# Antibody Fv mutants against a bacterial HTH cro/C1-type protein

The target is a bacterial HTH cro/C1-type domain-containing protein: MNTKEVFGKRFKEIRKKFGYTQDKMAEIAGIEPQSISKIESGKNFPLLSNLDKIATKLGISLEDFFDYKHIETDENMRTEIVEIFDSLNIQDKQKLLRLARVLKI

The starting Fv, numbered sequentially along each chain, is: VH: EVKLEESGGGLVQPGGSMKLSCATSGFTLRLYFMDWVRQSPEKGLEWVAEIPADDDEGATYYAESVKGRFTISRDDSKRRVYLQMNTLRAEDTGIYYCTGATKEISAFQYWGQGTLVTVSA VL: DVVMTQTPLSLPVSLGNQASISCRSSQSVVDLNFENYLHWYLQKPGQSPKLLIYKASNRYSGVPDRFSGSGSGTDFTLKISRVEAEDLGVYFCSQDLHAPETFGSGTKLEIK

Modelled complex:
Amino acid sequence: MNTKEVFGKRFKEIRKKFGYTQDKMAEIAGIEPQSISKIESGKNFPLLSNLDKIATKLGISLEDFFDYKHIETDENMRTEIVEIFDSLNIQDKQKLLRLARVLKI
Amino acid sequence: EVKLEESGGGLVQPGGSMKLSCATSGFTLRLYFMDWVRQSPEKGLEWVAEIPADDDEGATYYAESVKGRFTISRDDSKRRVYLQMNTLRAEDTGIYYCTGATKEISAFQYWGQGTLVTVSA
Amino acid sequence: DVVMTQTPLSLPVSLGNQASISCRSSQSVVDLNFENYLHWYLQKPGQSPKLLIYKASNRYSGVPDRFSGSGSGTDFTLKISRVEAEDLGVYFCSQDLHAPETFGSGTKLEIK
Repeated sequence: MNTKEVFGKRFKEIRKKFGYTQDKMAEIAGIEPQSISKIESGKNFPLLSNLDKIATKLGISLEDFFDYKHIETDENMRTEIVEIFDSLNIQDKQKLLRLARVLKI
Repeated sequence: EVKLEESGGGLVQPGGSMKLSCATSGFTLRLYFMDWVRQSPEKGLEWVAEIPADDDEGATYYAESVKGRFTISRDDSKRRVYLQMNTLRAEDTGIYYCTGATKEISAFQYWGQGTLVTVSA
Repeated sequence: DVVMTQTPLSLPVSLGNQASISCRSSQSVVDLNFENYLHWYLQKPGQSPKLLIYKASNRYSGVPDRFSGSGSGTDFTLKISRVEAEDLGVYFCSQDLHAPETFGSGTKLEIK
């Protein structure tokens, strides 16, 4: 998942958290609803000025749009898999490895 | 090989309706952004409508000049994209192209041959 | 809507010479990730448009390396280093950062 895709997921998550439609979010940013769709799908990044307008209206910081720690990126998935592995006893570590090998072509 | 083929154009009177069809092959339709773009001597190339790659919103988007009159739709099982055009006006006259794009390239990668729509009394 | 202004509208060239086409947008088309959402298409006589260059400088698959794109922000250029007969037609620029997507009026490349 590339950077635009991760941002798009977070952007949509914030929009949904506040109960806004793409139309309403577009109105706040002063852009077209299609532009919101392109951002959320990972086709485009927004302009910083548009993002600032949204953050100001919602009462959140710009940083909140970049809080990806709960999004399933490759890095976050790796981190979680390692944490799970480290928490298991030897038998369950071996079981996890066997399951992972089944998924490997 | 990717192919897009428009059909359904022709002559129609102002106020009339017409449905364009775009037959697609060589790619998985639901994974592509599909658009209609029209071309006329007066206005050149003009974007008309988009149905995004499959998402949970089911949204469609339209140029202001056609909003409320045109409807884009997609049938993944038939590999077709449609443009329903209602309340047609003389300014809707032009060649209508079906186009496809991925989010990586963004630009219209694939274009059909076009179908001519003429709105005349 | 973002206005795309192309110059010249008609460009006669001799075969083998360089051609240069300008596109100017009324607003910046660079995103937060510094990508320029400016694209170039060629419409040959009797054909539909075909993608040449995407995101200002990337040649699409199958496009000869004599085509190059450059520029950033609002000012963009398409260059053809050695014009061949198959390059004749109308060149369009477009932007798709700001909805709705908009196109330039075209530049007709023709033999001098």

All structures and binding effects are computational predictions, and none has been measured experimentally.

## CDR-H2 and the light-chain loops

The first mutant combines heavy-chain P52L/E57W with light-chain L32F/A99L. Pro52 grazes target Ser37, and Glu57 forms salt bridges with target Lys12, Arg15 and Lys16. Leu32 rests against target Phe45 and Leu48, and Ala99 against Glu32 and Gln34. Predicted affinity stands below that of the reference, here the starting Fv. The mutant cannot be placed reliably on the target, so added bulk and lost charge are only possible causes.

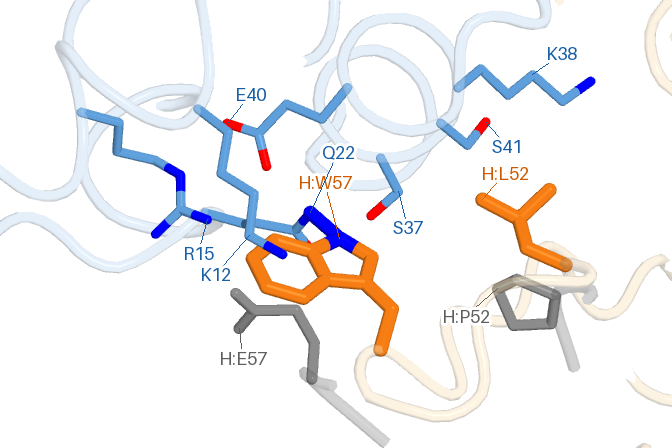
Heavy-chain E57W/P52L near target Lys12, Arg15 and Ser37, with old side chains gray, new ones orange and target residues blue. Only one of the repeated predictions is pictured each time, with dashes for its possible hydrogen bonds; the description keeps to bonds found in a majority of the models.

Heavy-chain F33Y/P52Q/E57K with light-chain P100N revisits Pro52 and Glu57. It also alters Phe33, which lies against target Ser41 and Lys43, and Pro100, which brushes target Gln34. The computed outcome is no real change in binding. With the geometry uncertain, contacts cannot explain why a charge reversal beside basic residues appears tolerated.

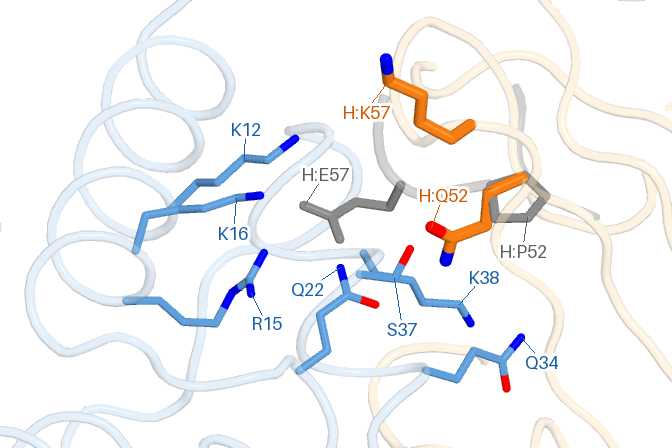
Heavy-chain E57K/P52Q, overlaid on the reference pose, near target Lys12, Arg15, Lys16 and Ser37.

Light-chain N33L/L97R replaces Asn33, which touches target Phe45, and Leu97, which only skims target Ser35, Asn44, Phe45 and Leu47. In this model, the pair leaves the binder far better at binding and becomes the reference. Leu33 meets target Thr3 and Lys4, while Arg97 hydrogen-bonds to Asn44 and the Phe45 backbone. Arginine's long, donor-rich side chain plausibly suits this exposed loop, although either mutation could contribute.

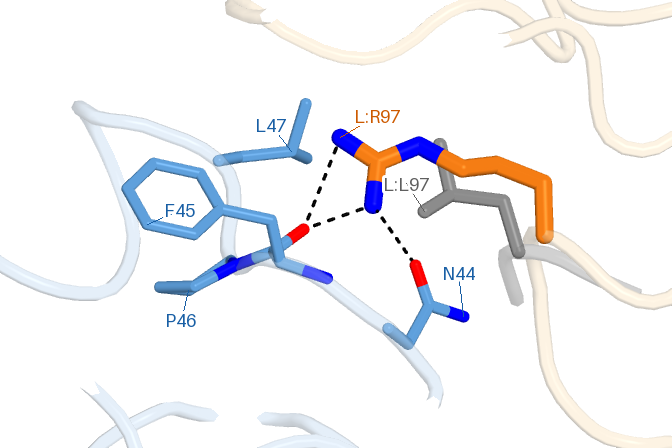
Light-chain L97R beside target Asn44, Phe45, Pro46 and Leu47.

## Around target Lys4 and Lys43

Heavy-chain F33L/S106T accompanies light-chain L33N/Y37F. Phe33 contacts target Ser41 and Lys43, and Ser106 grazes Lys43. Leu33 covers target Thr3 and Lys4, and Tyr37 hydrogen-bonds to Lys4 and Asn44. These mutations should make binding much weaker. No dependable pose emerges, but losing the tyrosine hydroxyl and some nonpolar surface may matter.

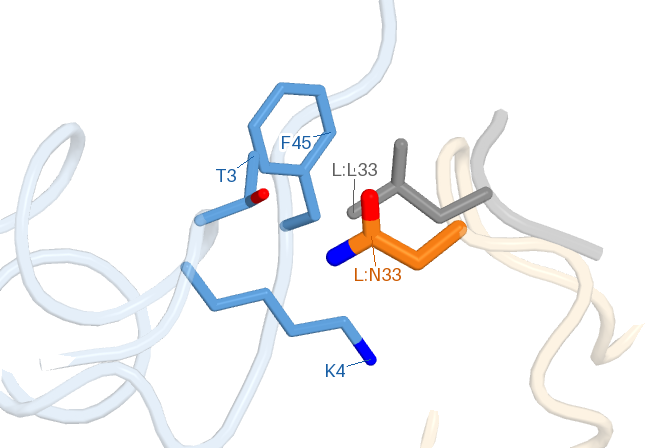
Light-chain L33N, overlaid on the reference pose, near target Thr3, Lys4 and Phe45.

Heavy-chain F33I/P52L with light-chain L33V/R97N changes the residues facing target Ser41 and Lys43, Ser37, Thr3 and Lys4, and Asn44 and Phe45, respectively. Predicted affinity falls far below that of the reference. The binding mode is unresolved, though asparagine may be too short to reproduce the hydrogen bonds of Arg97.

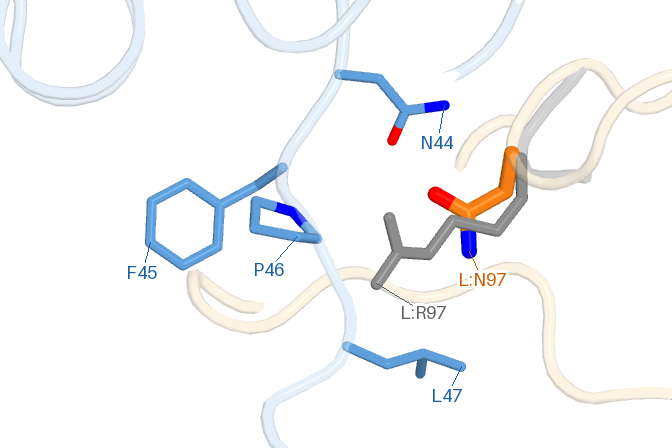
Light-chain R97N, overlaid on the reference pose, beside target Asn44 and Phe45.

Heavy-chain E50N/K103H removes two charges: Glu50 hydrogen-bonds to target Gln34 and pairs with Lys43, while Lys103 pairs with target Glu5 and bonds to the Ser41 backbone. The modelled outcome is a loss of binding. Asn50 scarcely reaches Gln34, and His103 hydrogen-bonds to Glu5 and still touches Lys43. Neutral groups probably substitute poorly for the original salt bridges.

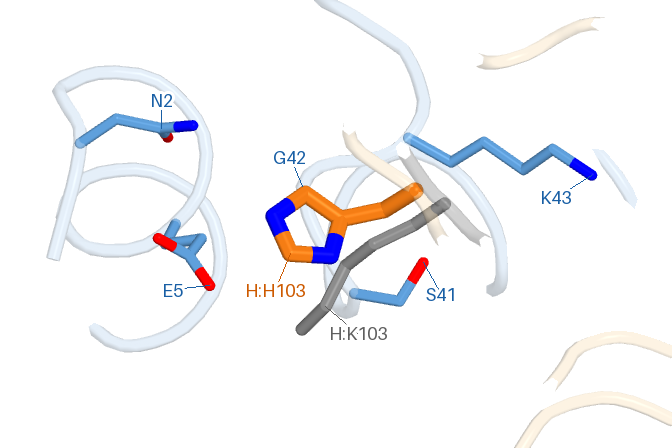
Heavy-chain K103H near target Glu5, Ser41 and Lys43.

Heavy-chain T102N/S106V/F108Y is joined by light-chain E101T. Thr102 and Phe108 make no lasting target contact, Ser106 grazes target Lys43, and Glu101 bonds to target Gln34 and pairs with Lys38. In this model, the mutant binds better and is carried forward. Val106 settles against Lys43, Asn102 brushes it, Tyr108 stays clear of the target, and Thr101 only skims Lys38. Valine against the lysine's aliphatic stem may offset the lost polar contacts, but its effect is not isolated.

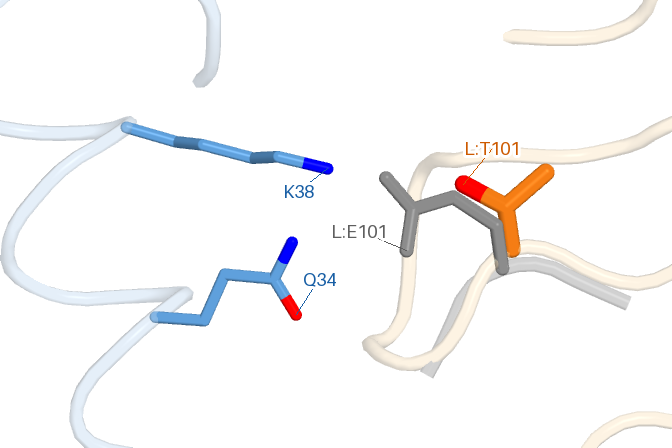
Light-chain E101T near target Gln34 and Lys38.

## CDR-L1 and the Phe45 surface

Light-chain L32Y/Y37R replaces Leu32, against target Phe45 and Leu48, and Tyr37, which hydrogen-bonds to target Lys4 and touches Asn44. Adding this pair is expected to make binding much weaker. The complex is poorly defined, but arginine near Lys4 could be repelled, and tyrosine could crowd the leucine's site.

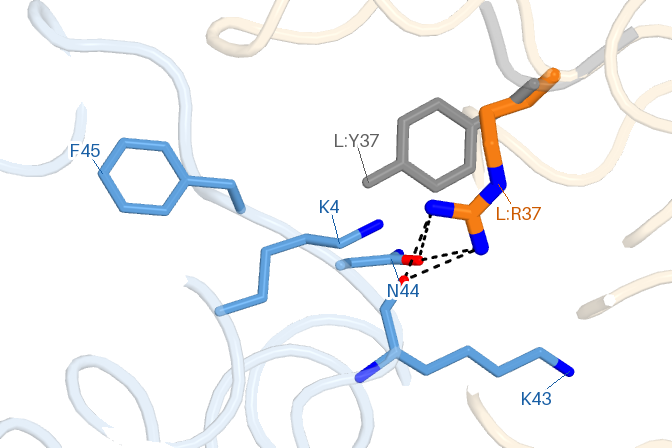
Light-chain Y37R near target Lys4, Lys43 and Asn44.

Heavy-chain F33V/D56P comes with light-chain L32S/D96H. Phe33 and Leu32 still meet target Ser41/Lys43 and Phe45/Leu48, respectively, while Asp56 pairs with target Lys12 and Lys16 and the Asp96 backbone bonds to target Asn44. Computed affinity stands far below that of the reference. No trustworthy structure results, though shedding both nonpolar surface and acidic charge could be responsible.

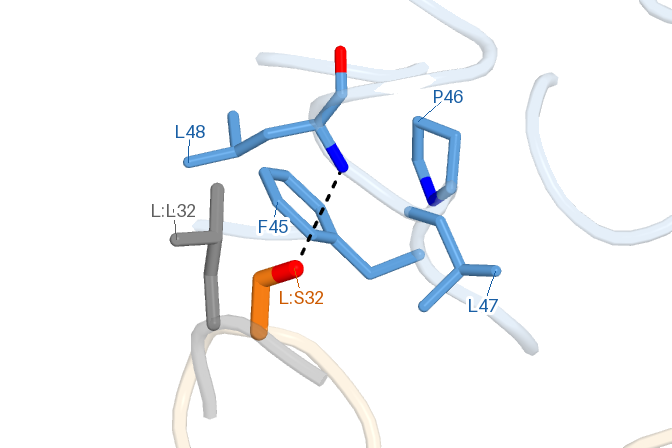
Light-chain L32S beside target Phe45 and Leu48.

Heavy-chain P52H with light-chain L32N alters the marginal contact with target Ser37 and the nonpolar contact with Phe45 and Leu48. The predicted outcome is a large loss of binding. The new contacts are uncertain; asparagine may suit the hydrophobic patch poorly, but histidine could share the blame.

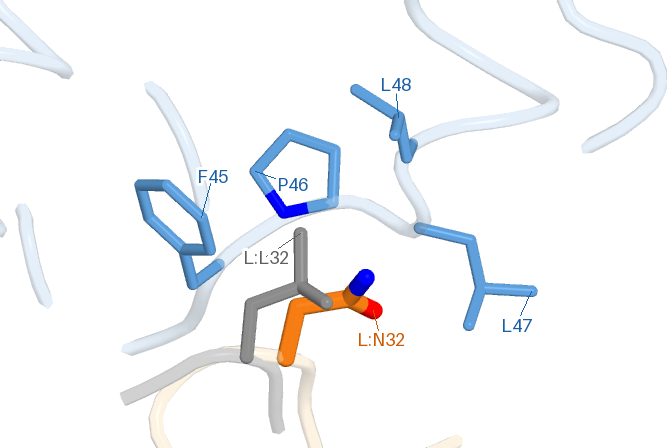
Light-chain L32N beside target Phe45, Leu47 and Leu48.

Heavy-chain G58N with light-chain D31T replaces a glycine that makes no steady contact and an aspartate that touches target Phe45 and pairs with Lys4. In this model, the binder improves, and the mutant becomes the reference. Asn58 remains off the target, and Thr31 keeps the Phe45 contact without the salt bridge. Light-chain Tyr37 now also touches target Lys43 and bonds to its backbone, suggesting a better-seated CDR-L1.

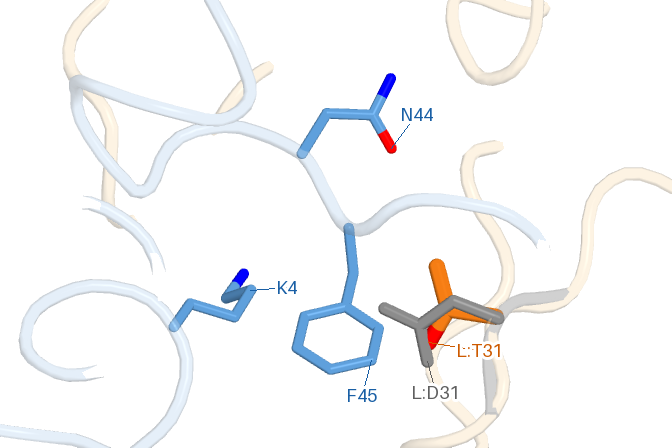
Light-chain D31T near target Lys4, Asn44 and Phe45.

Light-chain L32N/Y37V changes Leu32, on target Phe45 and Leu48, and Tyr37, which engages target Lys4, Lys43 and Asn44. These mutations should make binding much weaker. Asn32 still touches Phe45 and bonds to the Leu48 backbone, but Val37 loses hold of the target. New salt bridges elsewhere apparently cannot replace the tyrosine's reach and the leucine's nonpolar fit.

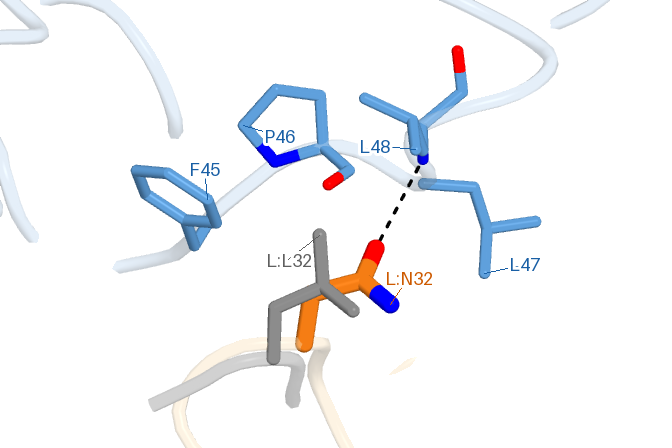
Light-chain L32N near target Phe45, Pro46 and Leu48.

## CDR-L3 and the basic patch at Lys12

Heavy-chain K103Q is combined with light-chain D96H/R97Y/A99T. Lys103 pairs with target Glu5, Asp96 and Arg97 hydrogen-bond to target Asn44, Arg97 also bonds to the Phe45 backbone, and Ala99 meets target Glu32 and Gln34. Predicted affinity lies far below that of the reference. The pose is unreliable, so disruption of the CDR-L3 hydrogen bonds is only a plausible explanation.

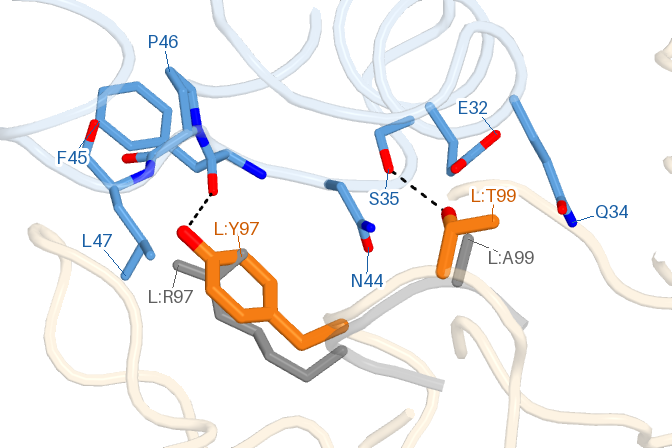
Light-chain R97Y/A99T near target Glu32, Gln34, Asn44 and Phe45.

Heavy-chain E57D with light-chain R97L shortens the acid that pairs with target Lys12, Arg15 and Lys16 and removes the arginine bonded to target Asn44 and Phe45. The computed outcome is a large loss of binding. Asp57 no longer reaches Lys16, and Leu97 merely skims the loop. Both mutations give up polar contacts and may share the cost.

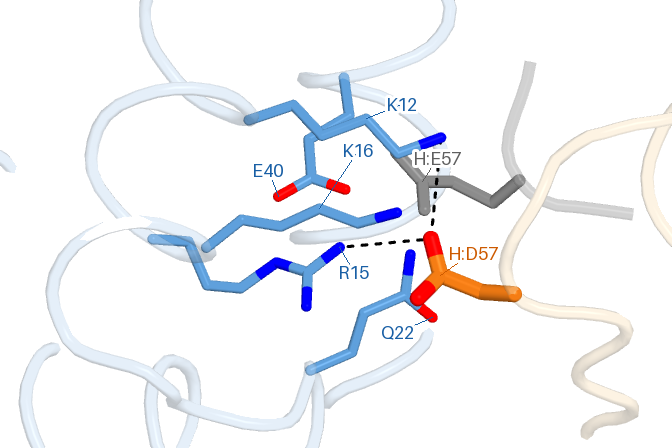
Heavy-chain E57D facing target Lys12, Arg15 and Lys16.

Heavy-chain E57D/E104G/V106S accompanies light-chain L33D. Besides Glu57 at the basic patch, this alters Glu104 near the like-charged target Glu5, Val106 against target Lys43, and Leu33 against target Thr3, Lys4 and Phase-adjacent Phe45. In this model, the binder is left far worse at binding. Asp57 again misses Lys16, Gly104 has no stable contact, and Ser106 retains Lys43. Asp33 pairs with Lys4, while light-chain Tyr37 loses its hydrogen bond there. The new salt bridge probably cannot repay these losses and the missing leucine surface.

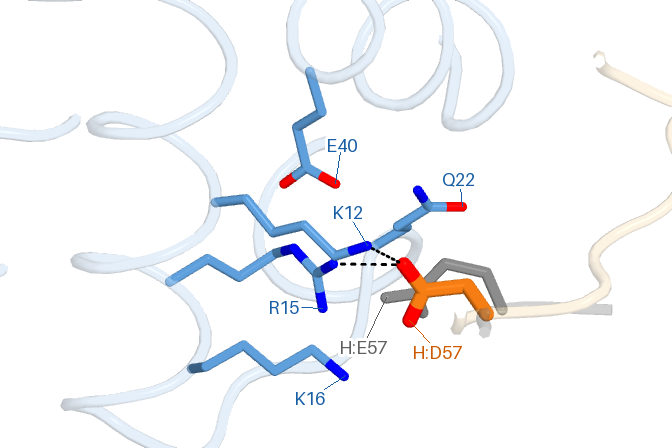
Heavy-chain E57D near target Lys12, Arg15, Lys16 and Gln22.

Heavy-chain E57L with light-chain L32F replaces the glutamate at the target's basic patch and the leucine on target Phe45 and Leu48. Adding the pair is expected to make binding much weaker. Leu57 retains only target Gln22, and Phe32 only Phe45. Lost salt bridges and a poorer nonpolar fit may both contribute.

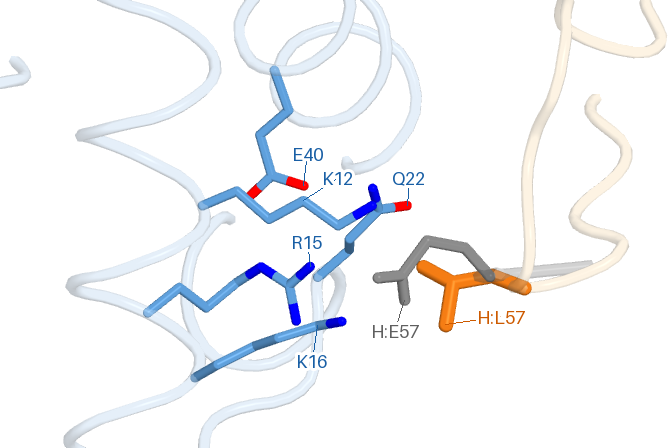
Heavy-chain E57L near target Lys12, Arg15, Lys16 and Gln22.

## The interface as a whole

The best design carries heavy-chain G58N/T102N/S106V/F108Y and light-chain D31T/N33L/L97R/E101T. It has a confidently modelled interface and is predicted to bind far better than the starting Fv.

Its sequence is: VH: EVKLEESGGGLVQPGGSMKLSCATSGFTLRLYFMDWVRQSPEKGLEWVAEIPADDDENATYYAESVKGRFTISRDDSKRRVYLQMNTLRAEDTGIYYCTGANKEIVAYQYWGQGTLVTVSA VL: DVVMTQTPLSLPVSLGNQASISCRSSQSVVTLLFENYLHWYLQKPGQSPKLLIYKASNRYSGVPDRFSGSGSGTDFTLKISRVEAEDLGVYFCSQDRHAPTTFGSGTKLEIK

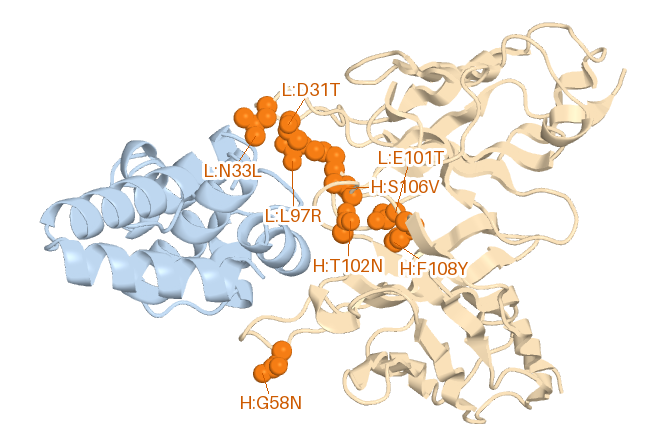
The final complex, with the target pale blue, the binder pale orange and side chains that differ from the start as orange spheres.

Although mutations are never tested singly, the predictions favor a close grip on the target loop from Lys43 to Phe45. In the light chain, this means arginine at 97 for hydrogen bonds to Asn44 and the Phe45 backbone, tyrosine at 37 to reach Lys4 and Lys43, and leucines at 32 and 33 to cover Phe45, Leu48, Thr3 and Lys4. Neutral threonines are compatible with improved predicted binding at light-chain 31 and 101, so not every salt bridge needs preserving.

In the heavy chain, the predictions favor an aromatic ring at 33 and, tentatively, valine at 106 beside target Lys43. They also favor Glu50 near target Gln34 and Lys38, Lys103 opposite Glu5, and Asp56 and Glu57 facing the Lys12, Arg15 and Lys16 patch, although one early mutant with Lys57 holds level. They argue against replacing heavy-chain Phe33 with an aliphatic residue, shortening Glu57, putting polar or aromatic residues at light-chain 32, or giving up light-chain Leu33, Tyr37 or Arg97.